Side-chain replacements in a minibinder against an Actinomycetes LuxR-type protein

The target is an HTH luxR-type domain-containing protein from an Actinomycetes bacterium. The site is mostly helical, a surface of leucine, valine and isoleucine side chains bordered by charged residues, many of them arginines.

Target sequence: MADDSSEEFAERAKRLTPREWRVVALSIEGVAAEDACAALGVAEGTLKSHKQAIRRKLGVPRGKRLERHLRENLESLPAGIRPTVAAAAEASMDPAIMERRVRLLLRLTLQELLEVADNADLRAALLQQTVQRITSEDADDARREVEELQIAARAIRDTFEKVRADIRSRGRE

The starting design is a largely helical minibinder of 72 residues: SVYEINREDIRSLRRMGVRESRSLLKKLLRKIRRIFEKYPGYFFSERARELEELIEEVLEELEEMEEEERRR

The predicted pose of the binder on its target:
């Protein structure tokens, strides 16, 4: 069973482009998204698209960390990336590295919250423009959707501000 | 902008210990999950799906870190 999974993973790994392997290396080395974008010469949206494509091509289960998936398939990895994955596995046992990883994840999650809220507001604004051209029946449903999007966006932003305040309070002692 | 992570926030994050950081992240992810459950109509957008995937990935990473801690 492990041999069948390893052979399947090796075939999937062949589907990644050299650029996608560069993204993998930067990600498992813990390079911040800003620095990774600069190194690759791409925008953050493009970097995110690469990461999603990598996960799809490698068959990474939803919710599973890319690094963990690579570690479980270490022997099937291309030789060029294998030492980097092995080194990251060793480093993950270091408390200082773990602290940096957790802080990075917290920061990335907060950043994504803001983008989700912005997207919800943009969708609400576009739908609101459409509502002005719809009959009364469909307009009621669309107006309710606009209201729900605006409420959700505010709830997300309120959560961001509360967590940021917590971070600042705990960081000061 | 009011809704941005600035250098002061990052500096404060660096002073937090790993247990505090994990606790706050779990609290944040639970709040986000509740928002998605309460307002599901718009959370099928590409951004919302990406955030949900990130949340699941982060929760798995936190559990792995806790397991590693217990094994030592």
């Amino acid at each position: 069973m492990a041999d069948d999974s390893s052979e399947e993973f090796a075939e999937r790994a062949k589907r990644l482009t050299p650029r996608e392997w560069r993204v993998v290396a930067l990600s498992i080395e813990g390079v911040a998204a800003e620095d990774a974008c600069a190194a690759l010469g791409v925008a953050e949206g493009t970097l995110k698209s690469h990461k999603q494509a990598i996960r799809r091509k490698l068959g990474v289960p939803r919710g599973k960390r890319l690094e963990r998936h690579l570690r479980e398939n270490l022997e099937s990895l291309p030789a060029g990336i294998r030492p980097t994955v092995a080194a990251a596995a060793e480093a993950s046992m270091d408390p200082a590295i773990m602290e940096r990883r957790v802080r990075l994840l917290l920061r990335l999650t907060l950043q994504e919250l803001l983008e989700v809220a912005d997207n919800a507001d943009l969708r609400a604004a576009l739908l609101q423009q459409t509502v002005q051209r719809i009959t009364s029946e469909d307009a009621d449903d669309a107006r309710r959707e606009v209201e729900e999007l605006q409420i959700a966006a505010r709830a997300i932003r309120d959560t961001f501000e509360k967590v940021r305040a917590d971070i600042r309070s705990r960081g000061r002692e | 902008s009011v809704y941005e992570i600035n250098r002061e926030d990052i500096r404060s994050l660096r002073r937090m210990g790993v247990r505090e950081s994990r606790s706050l992240l779990k609290k944040l992810l639970r709040k986000i999950r509740r928002i998605f459950e309460k307002y599901p109509g718009y959370f099928f957008s590409e951004r919302a799906r990406e955030l949900e995937e990130l949340i699941e990935e982060v929760l798995e990473e936190l559990e792995e870190m806790e397991e590693e801690e217990r094994r030592r």

Every effect on binding described here comes from a computed assessment of the interface, and the structures are likewise modelled rather than measured. Each trial is made from, and compared with, the baseline, meaning the best design so far. Replacements are always in the binder.

Trial 1 changes Glu52 to Gln and Glu56 to Leu in the fourth helix, and the pair is predicted to be tolerated. Position 52 makes no lasting contact with either side chain. Position 56 trades a salt bridge with target Arg62 for contact with target Gly63, apparently an even exchange. The starting design remains the baseline.

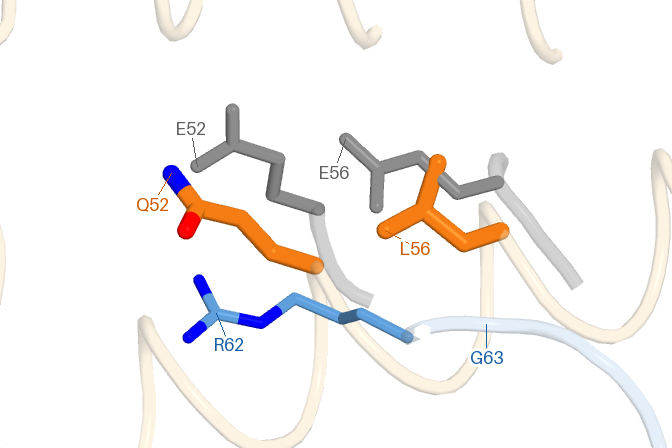
Glu56 to Leu and Glu52 to Gln with target Arg62 and Gly63, showing old side chains in gray, new ones in orange and target residues in blue. Throughout, dashed lines are the polar contacts of just the one model drawn; the text follows the consensus of the predictions, so the two can differ.

Trial 2 combines Tyr42 to Trp with Glu57 to Thr, and predicted affinity hardly moves. In the third helix, Trp42 keeps the tyrosine's contacts with target Val116, Ala120, Leu149 and Ala152 and also reaches Ile156. Thr57 loses the glutamate's contact with target Arg65. The effects may both be small or may cancel, and neither replacement is kept.

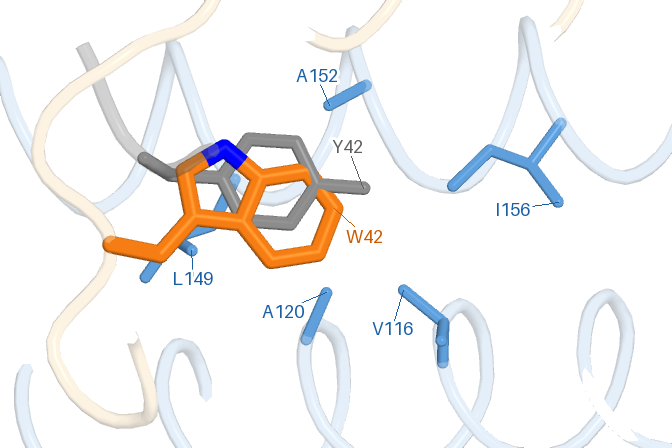
Tyr42 to Trp with target Val116, Ala120, Leu149, Ala152 and Ile156.

Trial 3, Tyr42 to Leu with Glu53 to Asp, is predicted to stabilize the complex greatly. Leu42 covers a smaller patch, target Ala152 and Ile156, while binder Phe44 gains contacts with target Asn119, Ala120 and Arg123. The smaller side chain may let the nearby ring settle against the target. In the fourth helix, Glu53 only grazes target Arg62, whereas Asp53 forms a salt bridge with it. Either replacement could account for the gain, and both enter the baseline.

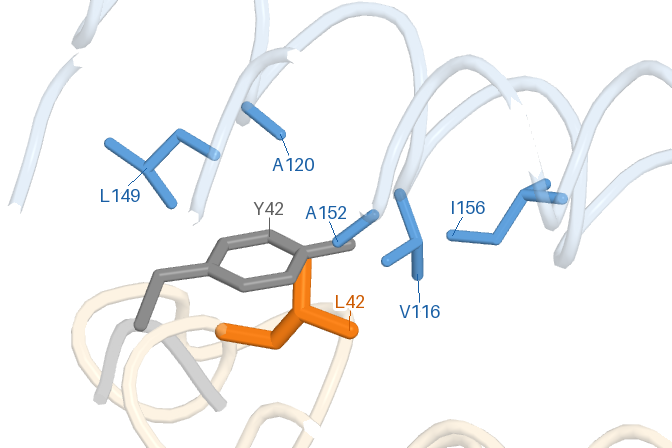
Tyr42 to Leu with target Val116, Ala120, Leu149, Ala152 and Ile156.

Trial 4 changes Ser12 to Tyr in the first helix, which is expected neither to help nor to hurt. The ring keeps the serine's contact with target Ile167 and extends to Arg168, Gly171 and Arg172, but binder Glu20 loses a backbone hydrogen bond to target Arg170. The wider coverage brings no evident net benefit, and Ser12 stays.

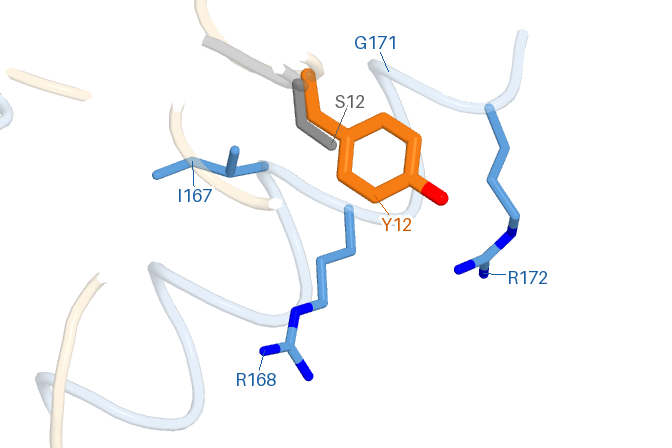
Ser12 to Tyr with target Ile167, Arg168, Gly171 and Arg172.

Trial 5 pairs Lys31 to Trp with Met65 to Leu, and predicted affinity decreases sharply. In the second helix, Trp31 removes a positive charge near target Lys162 and lies against target Thr159, Lys162 and Val163, which looks harmless locally. In the fourth helix, Leu65 still meets target Met98 but shifts from Arg101 and Val102 to Met93 and Pro95. Binder Ile35, Leu42 and Phe44 also lose contacts, suggesting that one or both new shapes disturb the wider fit. The pair is dropped.

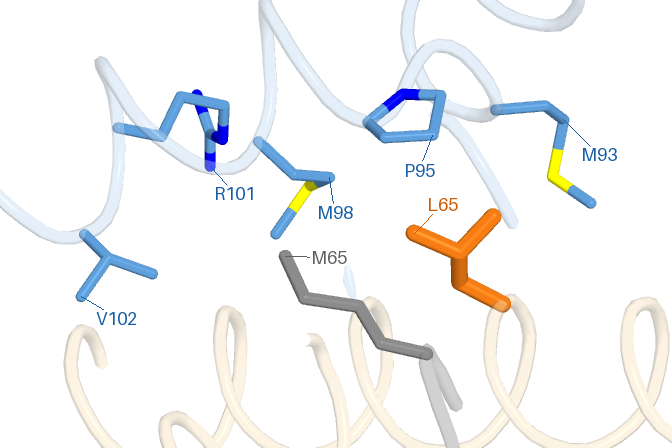
Met65 to Leu with target Met93, Pro95, Met98, Arg101 and Val102.

In trial 6, Glu46 to Thr is predicted to be tolerated. The glutamate, near the start of the fourth helix, forms a salt bridge with target Lys48, while the threonine has no consistent partner. That bridge seems to contribute little, as is common for ion pairs exposed to water. The baseline is unchanged.

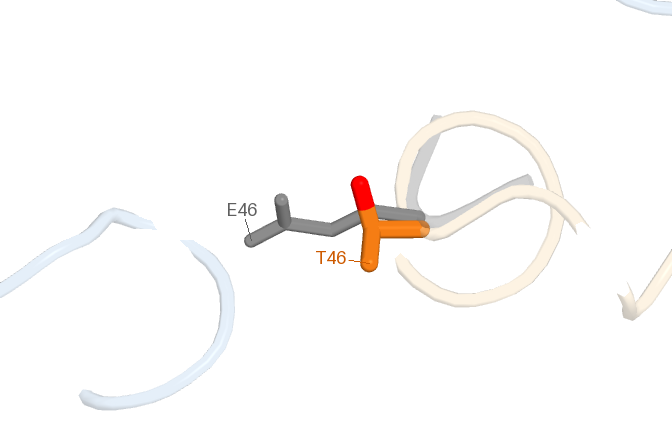
Glu46 to Thr, with the old binder laid onto the new pose and no target residue near enough to draw.

Trial 7 makes Gly17 to Val and Glu64 to Gln, a combination predicted to be severely damaging. In the baseline, loop residue Gly17 brushes target Glu99, and Glu64 forms salt bridges with target Arg65, Arg68 and Arg71. The variant cannot be placed reliably on the target, so its contacts offer no explanation. Valine may strain a loop that needs glycine's flexibility, or the arginine cluster may need an acidic partner. Neither replacement is kept.

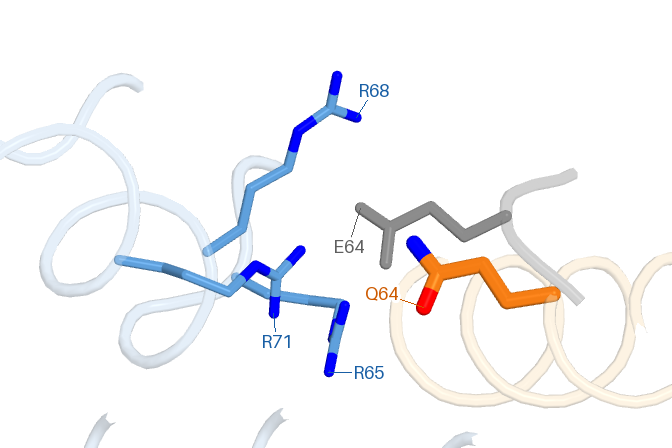
Glu64 to Gln with target Arg65, Arg68 and Arg71, the variant laid onto the earlier design's pose.

Trial 8, Leu51 to Arg, is predicted to destabilize the complex strongly. From the fourth helix, the leucine rests against target Glu112, Leu113 and Val116. The arginine forms a salt bridge with target Glu112 and touches Thr109, but leaves the hydrophobic pair, and binder Arg22, Ile35 and Tyr39 lose contacts too. A new ion pair apparently cannot make up for nonpolar packing here, so Leu51 stays.

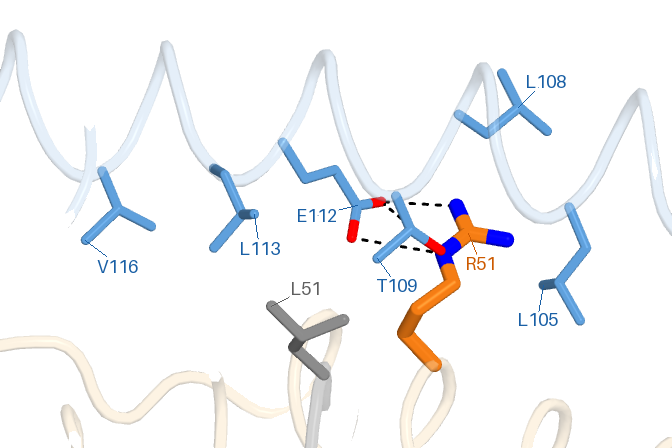
Leu51 to Arg with target Thr109, Glu112, Leu113, Val116 and their neighbours.

Trial 9 joins Pro40 to Gly with Asp53 to Arg and is expected to hurt badly. Position 53 gives up its salt bridge with target Arg62 and brings a positive charge near target Lys48. Gly40 loses the proline's faint contact with target Glu148 and may loosen the third helix, where contacts rearrange and Leu42 leaves target Ala152. Charge reversal and added flexibility are both plausible causes, and the pair is discarded.

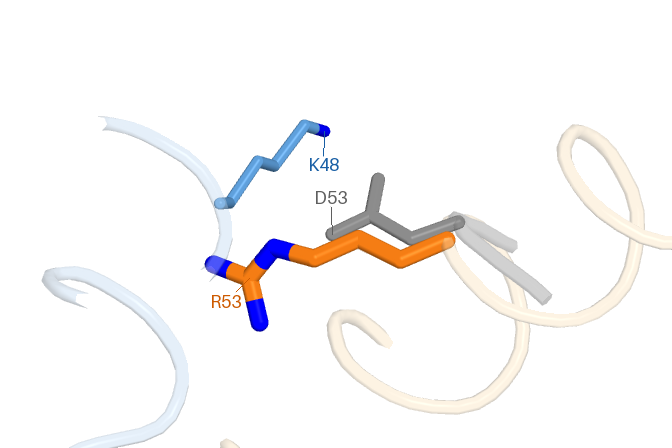
Asp53 to Arg with target Lys48, the old binder laid onto the new pose.

Trial 10 changes Glu60 to Met, leaving predicted affinity about level. The glutamate forms a salt bridge with target Arg68 and a hydrogen bond to the backbone of target Arg65. Methionine instead lies along the target loop of Gly63, Lys64 and Arg65, which may compensate for the lost polar contacts. The baseline keeps Glu60.

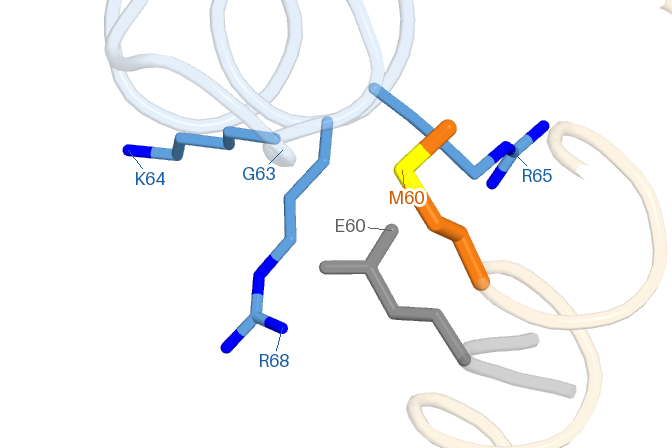
Glu60 to Met with target Gly63, Lys64, Arg65 and Arg68.

In trial 11, Phe36 to Leu and Tyr39 to Ala are together predicted to be damaging. Position 36 only skims target Val116 before and after. Loop residue Tyr39 covers target Glu148, Ile151 and Ala152, a patch that alanine scarcely reaches, and binder Leu42 also loses its hold on target Ala152 and Ile156. The missing tyrosine ring is the more visible explanation, though the trial does not isolate it. Both aromatic residues stay.

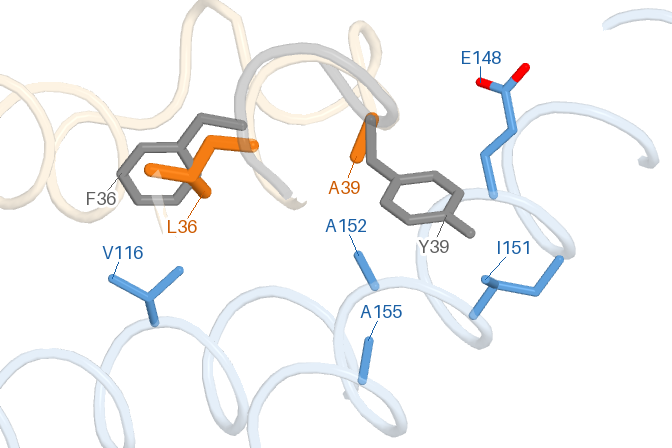
Tyr39 to Ala and Phe36 to Leu with target Val116, Glu148, Ile151, Ala152 and Ala155.

Trial 12 makes Glu4 to Phe and Phe36 to Val, and predicted affinity decreases. Position 4, in the opening loop, loses its backbone hydrogen bond to target Arg164, and Val36 has no persistent target contact. Both trials that shrink Phe36 also separate binder Leu42 from target Ile156, so the ring may support the binder's own shape, although each includes another replacement. The baseline stands.

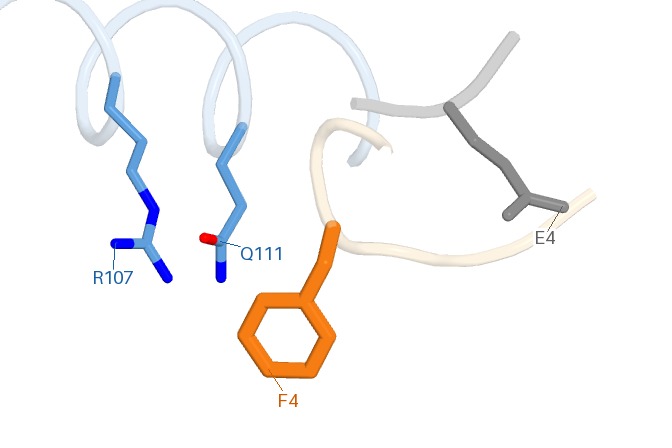
Glu4 to Phe with target Arg107 and Gln111, the old binder laid onto the new pose.

Trial 13, Glu4 to Arg with Glu61 to Phe, is predicted to be advantageous. Arg4 preserves the backbone hydrogen bond to target Arg164. In the fourth helix, Phe61 gives up salt bridges with target Arg65 and Arg101 but still lies against both, and it adds target Met98, Val102 and Leu105. Covering this hydrophobic patch is a likely source of the gain, though Arg4 may contribute, and binder Asp9 also gains a salt bridge with target Arg164. Both replacements join the baseline.

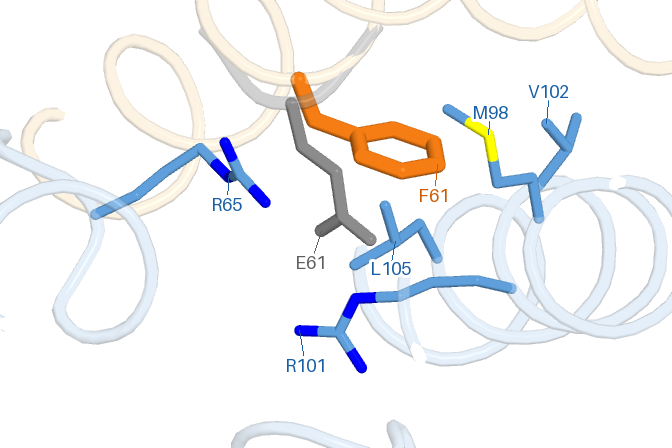
Glu61 to Phe with target Arg65, Met98, Arg101, Val102 and Leu105.

Trial 14 combines Ala48 to Leu with Glu60 to Ala and is predicted to destabilize the complex greatly. Ala48 lightly touches target Val116, whereas Leu48 presses on target Glu112. Ala60 loses the contacts with target Arg65 and Arg68, and binder Leu42 and Phe44 lose packing. Since methionine is tolerated at position 60 in an earlier baseline, the lost charge alone is an unlikely cause. Crowding at 48, or too short a side chain at 60, fits better. Neither is kept.

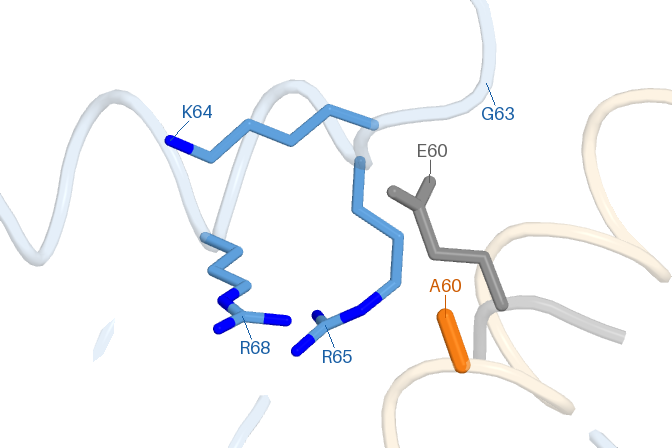
Glu60 to Ala with target Gly63, Lys64, Arg65 and Arg68.

Trial 15 changes Asp9 to Asn and Glu57 to His, which is expected to hurt. Asn9 still touches target Arg164 but lacks the salt bridges to it and to target Arg168. His57 keeps a backbone hydrogen bond with target Gly63 but loses the salt bridge to target Arg55. Removing acids that face arginines probably explains the result. Glu57 lacks that bridge in the starting design, which may be why threonine is tolerated in trial 2. Both acids stay.

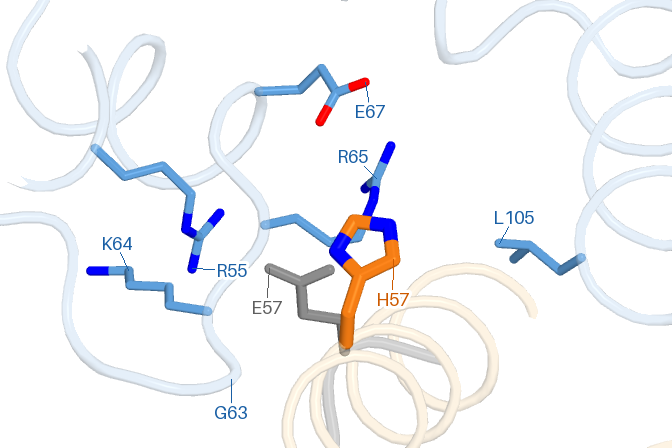
Glu57 to His with target Arg55, Gly63, Lys64, Arg65 and their neighbours.

Trial 16 changes Arg14 to Glu in the first helix, and predicted affinity increases. Either side chain makes only glancing contact with target Arg103, so direct contacts do not explain the gain. A negative charge may simply suit this arginine-rich surface better at a distance. Glu14 is carried into the baseline.

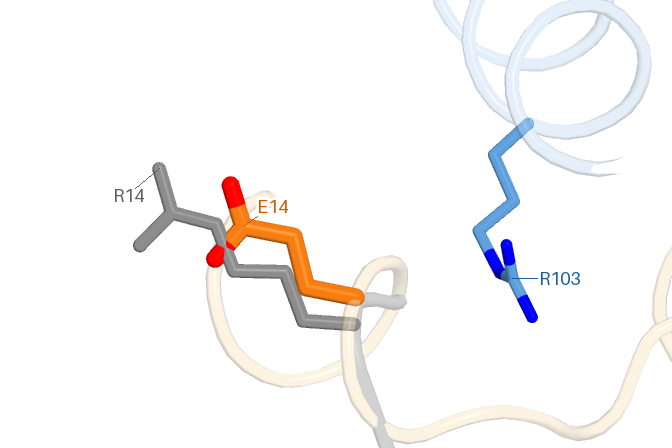
Arg14 to Glu with target Arg103.

Trial 17 pairs Leu13 to Glu with Leu54 to Tyr and is predicted to be highly damaging. Glu13 gains salt bridges with target Arg103 and Arg107 but abandons the leucine's packing against target Leu106 and Ile167. Position 54 moves from target Leu108 and Glu112 to Leu105 and Thr109, where the tyrosine makes hydrogen bonds. As in trial 8, new polar contacts seem a poor exchange for a well-seated leucine, though either replacement could be responsible. The pair is dropped.

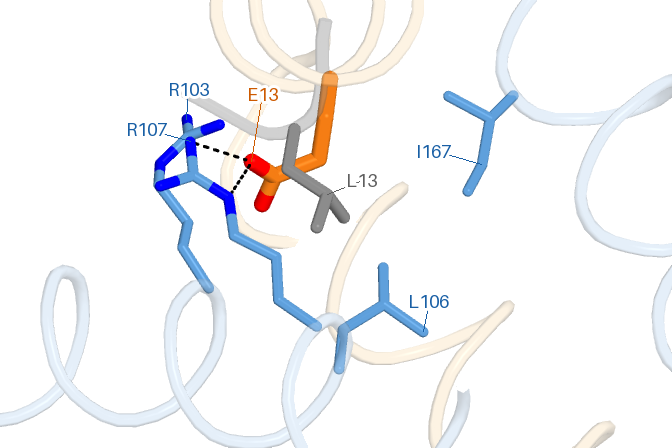
Leu13 to Glu with target Arg103, Leu106, Arg107 and Ile167.

The best design is the one from trial 16, carrying Glu4 to Arg, Arg14 to Glu, Tyr42 to Leu, Glu53 to Asp and Glu61 to Phe. Its interface is modelled with confidence, and it is predicted to bind far better than the starting design.

Final sequence: SVYRINREDIRSLERMGVRESRSLLKKLLRKIRRIFEKYPGLFFSERARELEDLIEEVLEFLEEMEEEERRR

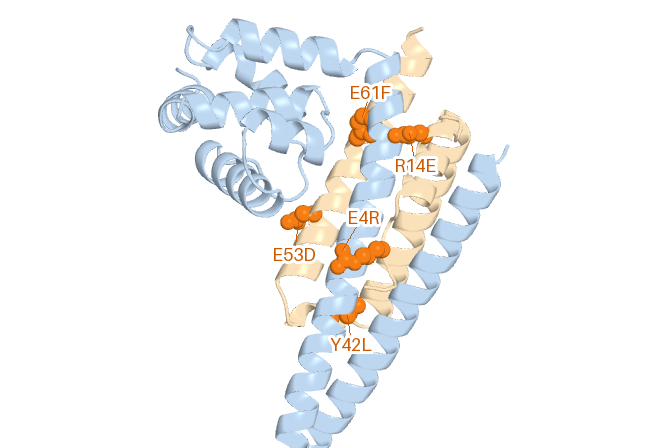
The whole final complex, with the target in pale blue, the binder in pale orange and side chains that differ from the start as orange spheres.

The predictions favor a binder with a hydrophobic centre. Binder Leu13, Leu51 and Leu54 cover the target helix running through Leu106 and Val116, alongside the untested Leu24, Leu25, Leu28 and Ile32. At one end, the favored arrangement has Tyr39 and Leu42 near target Ala152, with binder Phe44 against target Ala120. At the other, it has an aromatic residue at position 61 over target Met98, Val102 and Leu105.

Around that centre, the predictions favor acids facing the target's arginines, at binder positions 9, 14, 53, 57 and 64, though only position 14 is tested alone. Positions 12, 46, 52 and 56 appear more permissive, and 60 accepts methionine. The predictions argue against charges in place of the central leucines, even when salt bridges result. On the less certain evidence of paired replacements, they also disfavor a positive charge at 53, extra bulk at 17, 31 or 48, glycine at 40, leucine at 65, and smaller side chains at 36 and 39.